The binder covers a patch of beta strands and neighbouring loops on a lipocalin-like domain-containing protein from Aquimarina. Exposed aromatic rings lie among acidic side chains there, along with a few basic ones. The binder is a nanobody, and both chains are numbered sequentially, without an antibody numbering scheme. Every structure, and every gain, loss or tie in binding, is a computational estimate rather than a measurement.

Target: MKKITFLFFLTSMLIFQSCSSDSDEDSGASLPDEITYGREKVTISSALIEDFGNGFNGYNYDFTLKGTLDGKEYSFYVELYSPVIENDNRFRSGIFSYNPNPTEPAFFFDDAYITVDGQRVNVTGGKITVNANSDTNFEFTTDVSIENGKSMSVLYDGQFTVVSGR

Starting binder: QVQLVESGGGLVQAGGSLRLSCAASGYTSSIYKYGWFRQAPGKEREGVAAMYSDGSRILYADSVKGRFTISRDKGKNTVYLQMDSLKPEDTATYYCAAKYFDGSNLVETQWGQGTQVTVSS

Computed backbone of the complex, before any changes:
Amino acid sequence: MKKITFLFFLTSMLIFQSCSSDSDEDSGASLPDEITYGREKVTISSALIEDFGNGFNGYNYDFTLKGTLDGKEYSFYVELYSPVIENDNRFRSGIFSYNPNPTEPAFFFDDAYITVDGQRVNVTGGKITVNANSDTNFEFTTDVSIENGKSMSVLYDGQFTVVSGR
Amino acid sequence: QVQLVESGGGLVQAGGSLRLSCAASGYTSSIYKYGWFRQAPGKEREGVAAMYSDGSRILYADSVKGRFTISRDKGKNTVYLQMDSLKPEDTATYYCAAKYFDGSNLVETQWGQGTQVTVSS
Repeated sequence: MKKITFLFFLTSMLIFQSCSSDSDEDSGASLPDEITYGREKVTISSALIEDFGNGFNGYNYDFTLKGTLDGKEYSFYVELYSPVIENDNRFRSGIFSYNPNPTEPAFFFDDAYITVDGQRVNVTGGKITVNANSDTNFEFTTDVSIENGKSMSVLYDGQFTVVSGR
Repeated sequence: QVQLVESGGGLVQAGGSLRLSCAASGYTSSIYKYGWFRQAPGKEREGVAAMYSDGSRILYADSVKGRFTISRDKGKNTVYLQMDSLKPEDTATYYCAAKYFDGSNLVETQWGQGTQVTVSS
């Protein structure tokens, strides 16, 4: 409904701490927000969630994460469904397994792909982990396979634009 | 861009039928999938039915399975929701939605303005 989360753009461009001290090996927080496709590493510059609410086989969030490298756009898309529990009508953090033929509520996704310069490559299996830091801030990581056999991953920990439309 | 216009809502008695239409215009060849959603006063919006534009999958909410049918007229860029055996709890504003590509990019879902369905007992 609103896109106010963009106001947290106070970061310096160089959050790269090569001079880390003896007790600060929190490498997860310093990992880049990027799409990896084959040997290409693409900084993520756009992160969108569409909130579709409850309906089909769970509570549905569609995630879209994009970046550009050398004039080519890389876009990862996935439909995530989390179980709906009575009186708790919301999207839930968890580990989502690929399931193209869902028959019951679970943490799953059934439609995912990467688009590279207009060419779609479908995800064929694997898992996606989503951890909520807040209603608009999520850690999103993938362990998936794609139909052309190339390595592909998405790592993002940050703000999303969350929209519900209408 | 894509524009969606719903029609076919109205007042109907329980057990009756209505057919909703959603006419799409603009970049309609780039539509990836269509959806029907509904929202009753004081309730959260919920998905009702969806279909992929290539015909590969059709989805229904459990509450409407066997009573509602989503279909499409490819030639007219129109998506329908046939609603049979209507119940008072089907009373809601019904919205059509389309997810589409603008060029090579999947963009934010486009929504129609909604059409009211009221089912009286």

Each mutant makes paired replacements in the best binder so far, called the parent, so an outcome belongs to the pair.

## Mutant 1

With tyrosine 32 to phenylalanine and asparagine 105 to arginine, the binder is predicted to perform worse than its parent. In CDR1, Tyr32 hydrogen-bonds to the target's Asp111 and rests against its Tyr113 and Arg120. Phenylalanine lacks the hydroxyl and only grazes the latter two. In CDR3, Arg105 touches target Glu73 without the asparagine's hydrogen bond. The lost polar contacts may explain the decline.

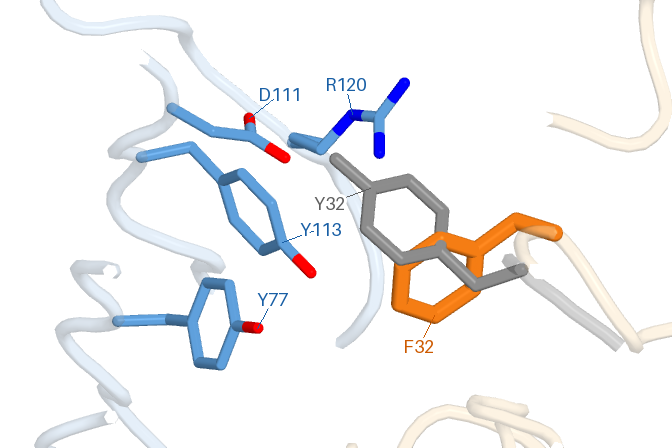
Tyrosine 32 (old, gray) to phenylalanine (new, orange), with target Asp111, Tyr113 and Arg120 in blue. Dashes in these pictures mark polar contacts in a single prediction; some don't hold up in repeat predictions, and the text doesn't count them.

## Mutant 2

For tyrosine 52 to histidine with glutamate 108 to aspartate, the prediction is much weaker binding. The parent's Tyr52, in CDR2, hydrogen-bonds to target Asp111, and its Glu108, in CDR3, lies against target Val163. Shorter side chains might not reach, but the mutant yields no reliable structure to check.

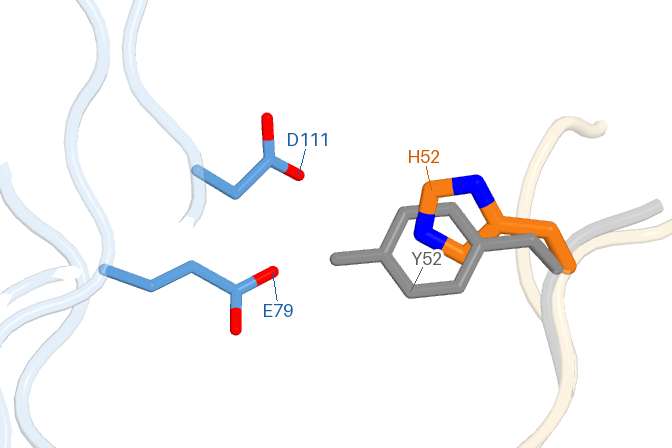
Tyrosine 52 to histidine, overlaid on the parent's pose near target Glu79 and Asp111.

## Mutant 3

If we change asparagine 105 to glycine and leucine 106 to aspartate, the complex is expected to form more readily. CDR3 gives up a hydrogen bond to target Glu73 and leucine's packing against target Tyr77. Instead, the Gly105 backbone bonds to target Thr115, and Asp106 forms a salt bridge with target Lys66, despite the like charge of Glu73 nearby. Glycine's flexibility may permit this arrangement. Binder Tyr32 also switches its hydrogen bond to target Glu79. This mutant becomes the parent.

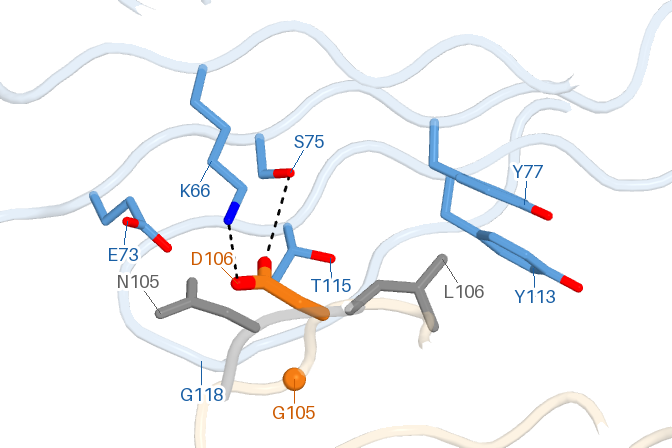
Asparagine 105 to glycine and leucine 106 to aspartate, with target Lys66, Glu73, Tyr77 and Thr115.

## Mutant 4

Carrying tyrosine 32 to arginine and threonine 109 to arginine, the modelled binder engages the target far less strongly. Arg32 trades the bond to target Glu79 for a salt bridge with Asp111, but approaches the target's positive Arg120. In CDR3, Arg109 turns threonine's hydrogen bond with target Glu50 into salt bridges with Glu50 and Asp62. Meanwhile binder Lys33 loses its own bridge to Asp111. Repulsion and displaced neighbours may outweigh the new pairings.

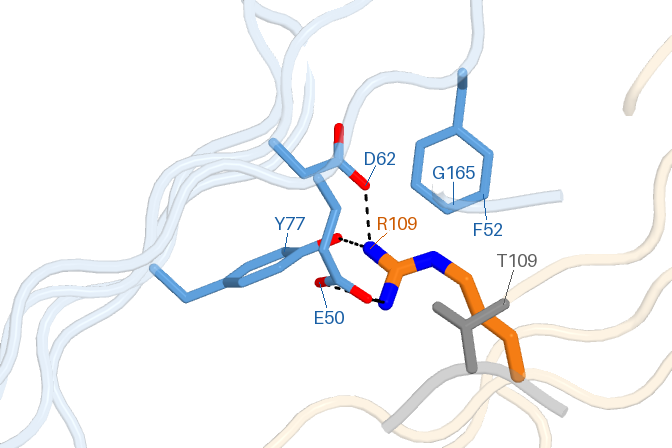
Threonine 109 to arginine, with target Glu50, Phe52, Asp62 and Tyr77.

## Mutant 5

Tyrosine 32 to serine with arginine 57 to glycine is expected to weaken binding greatly. The parent's Arg57, in CDR2, pairs with the target's Asp110 and bonds to its Pro100 backbone. Glycine has no side chain to do either, and serine probably cannot reach target Glu79. No dependable complex emerges.

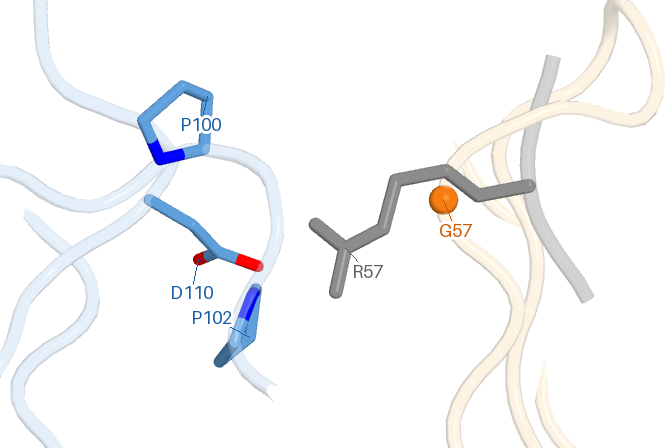
Arginine 57 to glycine, with target Pro100, Pro102 and Asp110.

## Mutant 6

With tyrosine 32 to aspartate and phenylalanine 101 to leucine, predicted performance falls below the parent's. Asp32 loses the bond to target Glu79 and pairs with target Arg120, but sits near the negative Asp111. In CDR3, Phe101 lies against target Tyr113 and Arg120, whereas leucine keeps only Tyr113. With both charges flanking binder position 32, either sign apparently meets some repulsion.

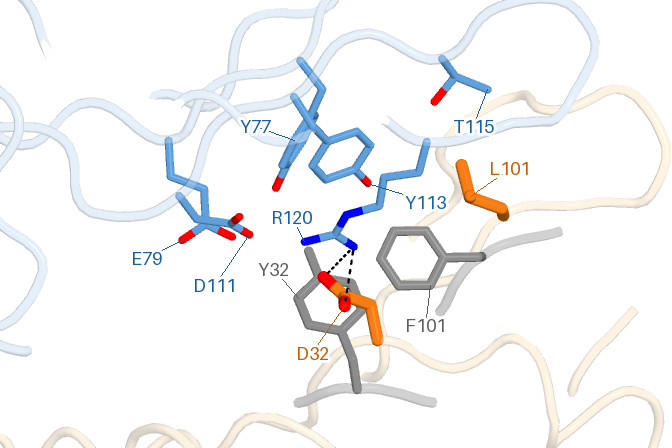
Tyrosine 32 to aspartate and phenylalanine 101 to leucine, with target Glu79, Asp111, Tyr113 and Arg120.

## Mutant 7

For lysine 33 to arginine with threonine 109 to tryptophan, the computed result is far poorer binding. The parent's Lys33, in CDR1, bridges target Glu79 and Asp111, while its Thr109 touches target Glu50 and Phe52. Charge is preserved, so bulk is a plausible problem, although the mutant cannot be placed with confidence.

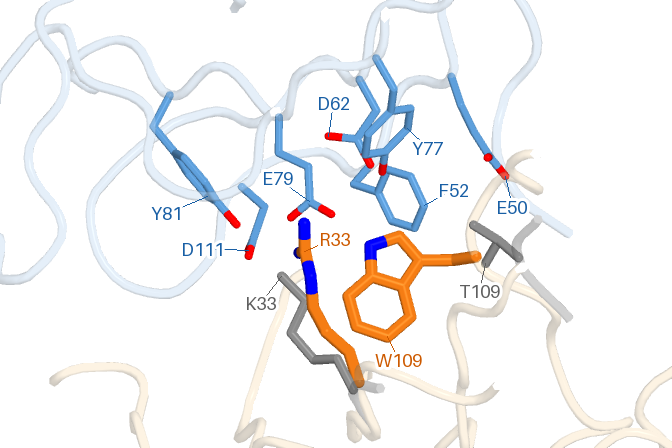
Lysine 33 to arginine and threonine 109 to tryptophan, overlaid on the parent's pose near target Glu50, Phe52, Glu79 and Asp111.

## Mutant 8

If we change arginine 57 to asparagine and lysine 99 to tyrosine, the complex is predicted to form much less readily. In the parent's CDR3, Lys99 lies along the target's Phe52, pairs with its Asp62 and hydrogen-bonds to its Tyr77. The mutant's placement is uncertain, but removing positive charges opposite target Asp62 and Asp110 is probably costly.

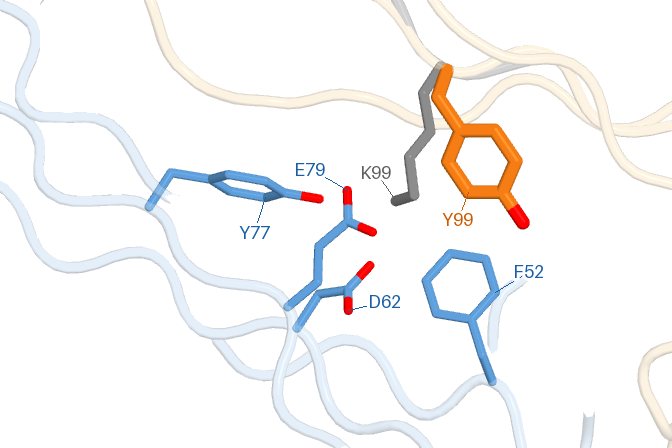
Lysine 99 to tyrosine, overlaid on the parent's pose near target Phe52, Asp62, Tyr77 and Glu79.

## Mutant 9

Carrying tyrosine 52 to glutamate and glycine 105 to tyrosine, the binder is computed to engage far more weakly. No trustworthy structure results. Judging from the parent, glutamate would put a negative charge where tyrosine bonds to target Asp111, and a ring at binder position 105 could disturb the backbone bond to target Thr115.

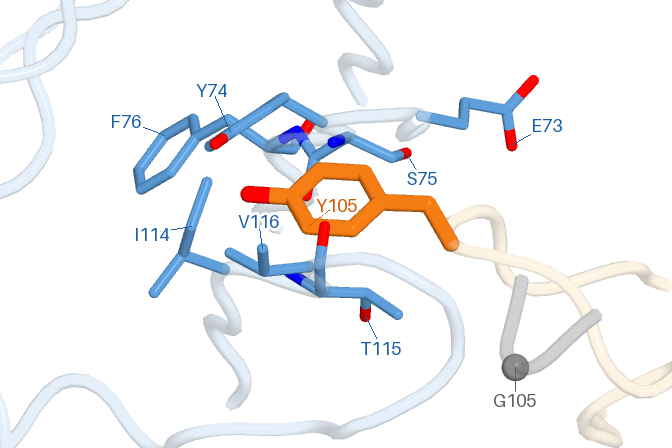
Glycine 105 to tyrosine, overlaid on the parent's pose near target Glu73, Ser75 and Thr115.

## Mutant 10

Leucine 59 to tyrosine with phenylalanine 101 to aspartate is expected to weaken binding sharply. In CDR2, Tyr59 keeps leucine's contact with the target's Phe56, reaches its Pro102 and bonds to its Asp110. Asp101, however, abandons target Tyr113 and Arg120, and binder Tyr32 and Lys33 each lose a polar contact. These losses seem to dominate.

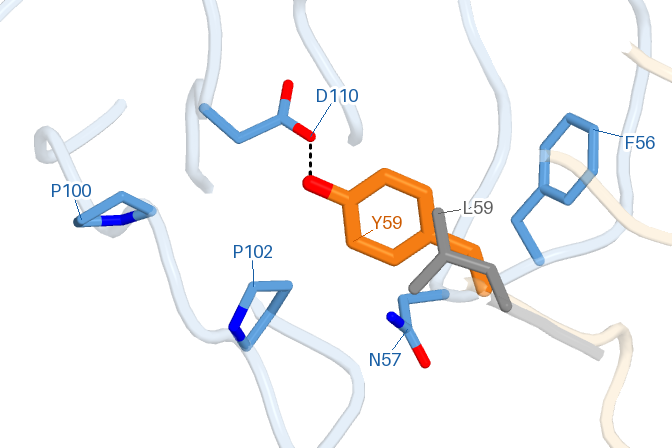
Leucine 59 to tyrosine, with target Phe56, Pro102 and Asp110.

## Mutant 11

With phenylalanine 101 to tryptophan and threonine 109 to asparagine, the modelled binder performs far worse than its parent. Trp101 still rests against target Tyr113 and Arg120. Asn109 stays on target Phe52 but lacks the bond to Glu50. Binder Phe37 and Lys99 both leave Phe52, suggesting a poorer fit around that ring.

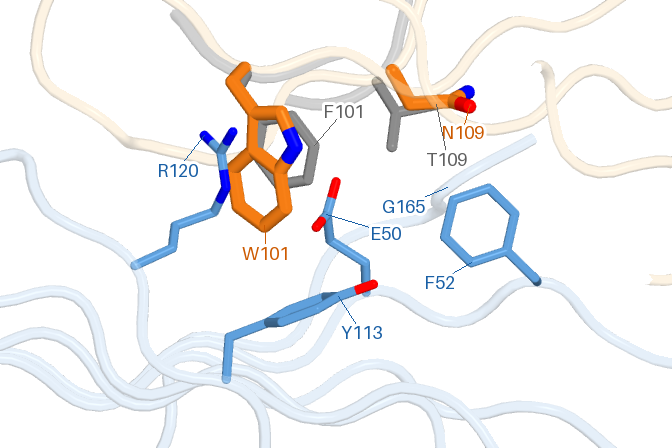
Phenylalanine 101 to tryptophan and threonine 109 to asparagine, with target Glu50, Phe52, Tyr113 and Arg120.

## Mutant 12

For alanine 50 to phenylalanine with serine 104 to histidine, the prediction is much worse binding. In CDR2, Ala50 sits against target Phe56, yet the larger phenylalanine finds no lasting contact, perhaps for lack of room. CDR3 position 104 only brushes target Thr115 and Gly118 either way. The contacts do not fully explain so large a drop.

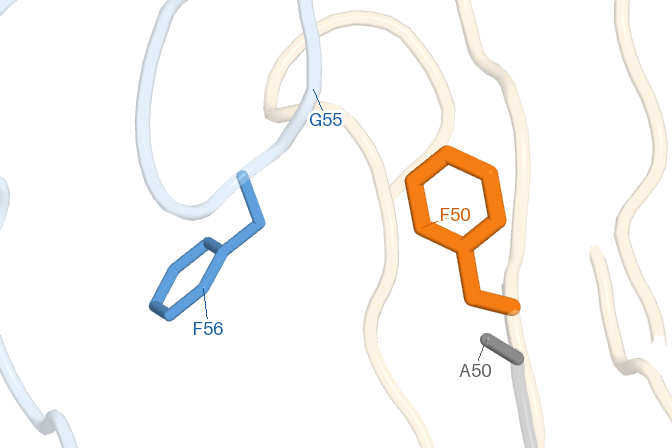
Alanine 50 to phenylalanine, with target Gly55 and Phe56.

## Mutant 13

If we change tyrosine 52 to phenylalanine and serine 104 to glycine, the complex is expected to form less readily. The binder's ring still touches target Asp111 but cannot hydrogen-bond to it, and Gly104 remains peripheral. Binder Tyr32, Lys33 and Arg57 also lose polar contacts, so the hydroxyl may support a wider network.

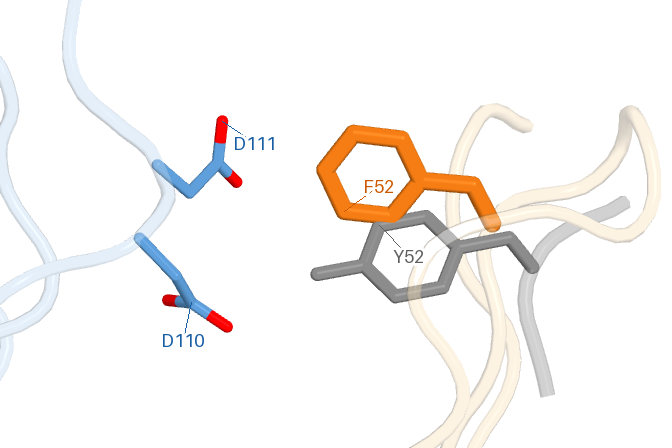
Tyrosine 52 to phenylalanine, with target Asp110 and Asp111.

## Mutant 14

Carrying arginine 57 to tryptophan and threonine 109 to asparagine, the binder is predicted to engage far less strongly. Tryptophan cannot reproduce the salt bridge to target Asp110, and asparagine may again miss target Glu50. Without a credible model of the complex, both explanations remain tentative.

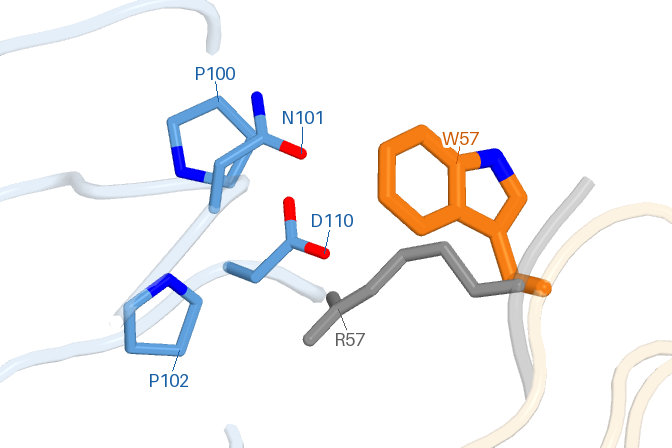
Arginine 57 to tryptophan, overlaid on the parent's pose near target Pro100, Pro102 and Asp110.

## Mutant 15

Tyrosine 52 to arginine with glycine 103 to serine is expected to improve binding. Where tyrosine hydrogen-bonds to target Asp111, arginine forms salt bridges with both Asp110 and Asp111. CDR3 position 103 has no persistent contact before or after, so charge matching is the likelier cause, though it is not tested alone. Binder Phe37 gains contact with target Phe56, while binder Thr109 loses its bond to target Glu50, which thus appears dispensable. This mutant becomes the parent.

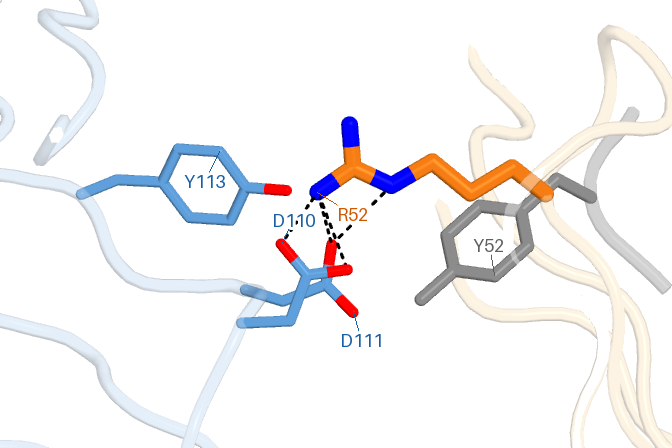
Tyrosine 52 to arginine, with target Asp110, Asp111 and Tyr113.

## Mutant 16

With arginine 52 to alanine and phenylalanine 101 to tyrosine, computed performance falls far below the parent's. Alanine cannot bridge target Asp110 and Asp111, a likely penalty. Tyrosine adds a hydroxyl to the ring facing target Tyr113 and Arg120, but no reliable structure shows its effect.

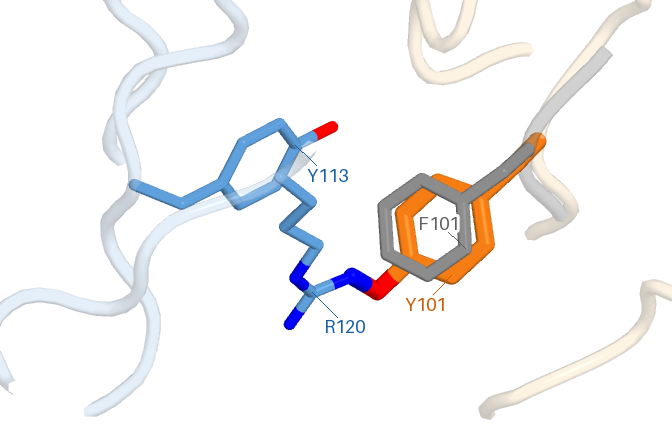
Phenylalanine 101 to tyrosine, with target Tyr113 and Arg120.

## Mutant 17

For tyrosine 32 to aspartate with aspartate 106 to phenylalanine, the prediction is far weaker binding. Asp32 exchanges tyrosine's contacts with target Glu79, Asp111 and Tyr113 for a salt bridge to Arg120. Phe106 merely skims target Lys66, aspartate's former partner, and binder Arg52 loses its bridge to target Asp110. The new contacts apparently cannot compensate.

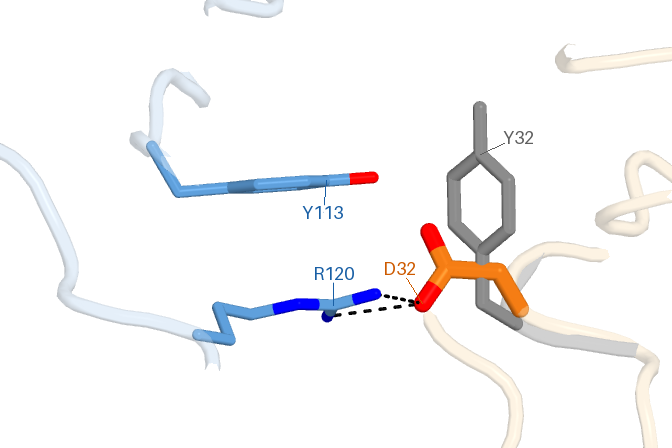
Tyrosine 32 to aspartate, with the parent overlaid on the mutant's pose near target Tyr113 and Arg120.

## What the target wants

The best design is mutant 15: QVQLVESGGGLVQAGGSLRLSCAASGYTSSIYKYGWFRQAPGKEREGVAAMRSDGSRILYADSVKGRFTISRDKGKNTVYLQMDSLKPEDTATYYCAAKYFDSSGDVETQWGQGTQVTVSS

It combines tyrosine 52 to arginine, glycine 103 to serine, asparagine 105 to glycine and leucine 106 to aspartate. Its interface is confidently modelled, and it is predicted to bind far better than the starting binder.

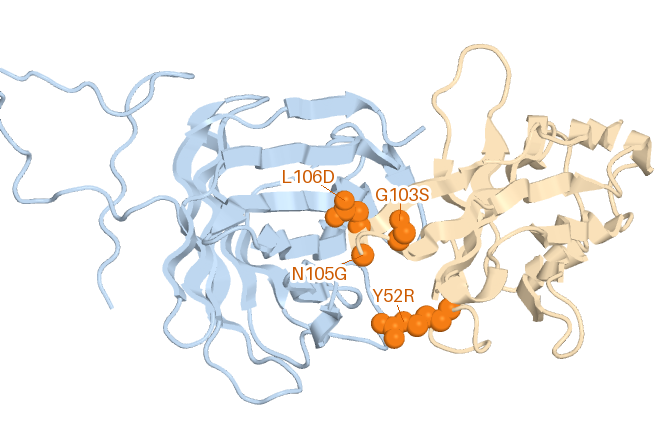
The final complex, with the target pale blue, the binder pale orange and side chains that differ from the start as orange spheres.

The predictions favor positive side chains opposite the target's acids: binder Arg52 and Arg57 at the Asp110 and Asp111 loop, binder Lys33 at Glu79 and Asp111, and binder Lys99 at Asp62. They also favor an acid at binder position 106, facing target Lys66, alongside glycine at 105.

The target's rings call for close packing. Its Phe52 meets binder Lys99, Thr109 and the framework's Phe37 and Trp111. Its Phe56 meets binder Phe37, Ala50 and Leu59, and its Tyr113 meets binder Tyr32 and Phe101. The framework contacts come from the models alone, as no replacement tests them.

Within the limits of paired replacements, the predictions favor keeping tyrosine at binder position 32, phenylalanine at 101 and small residues at 50, 105 and 109. They argue against either charge at 32, an acid at 52 or 101, and removing the positive charge at 52, 57 or 99.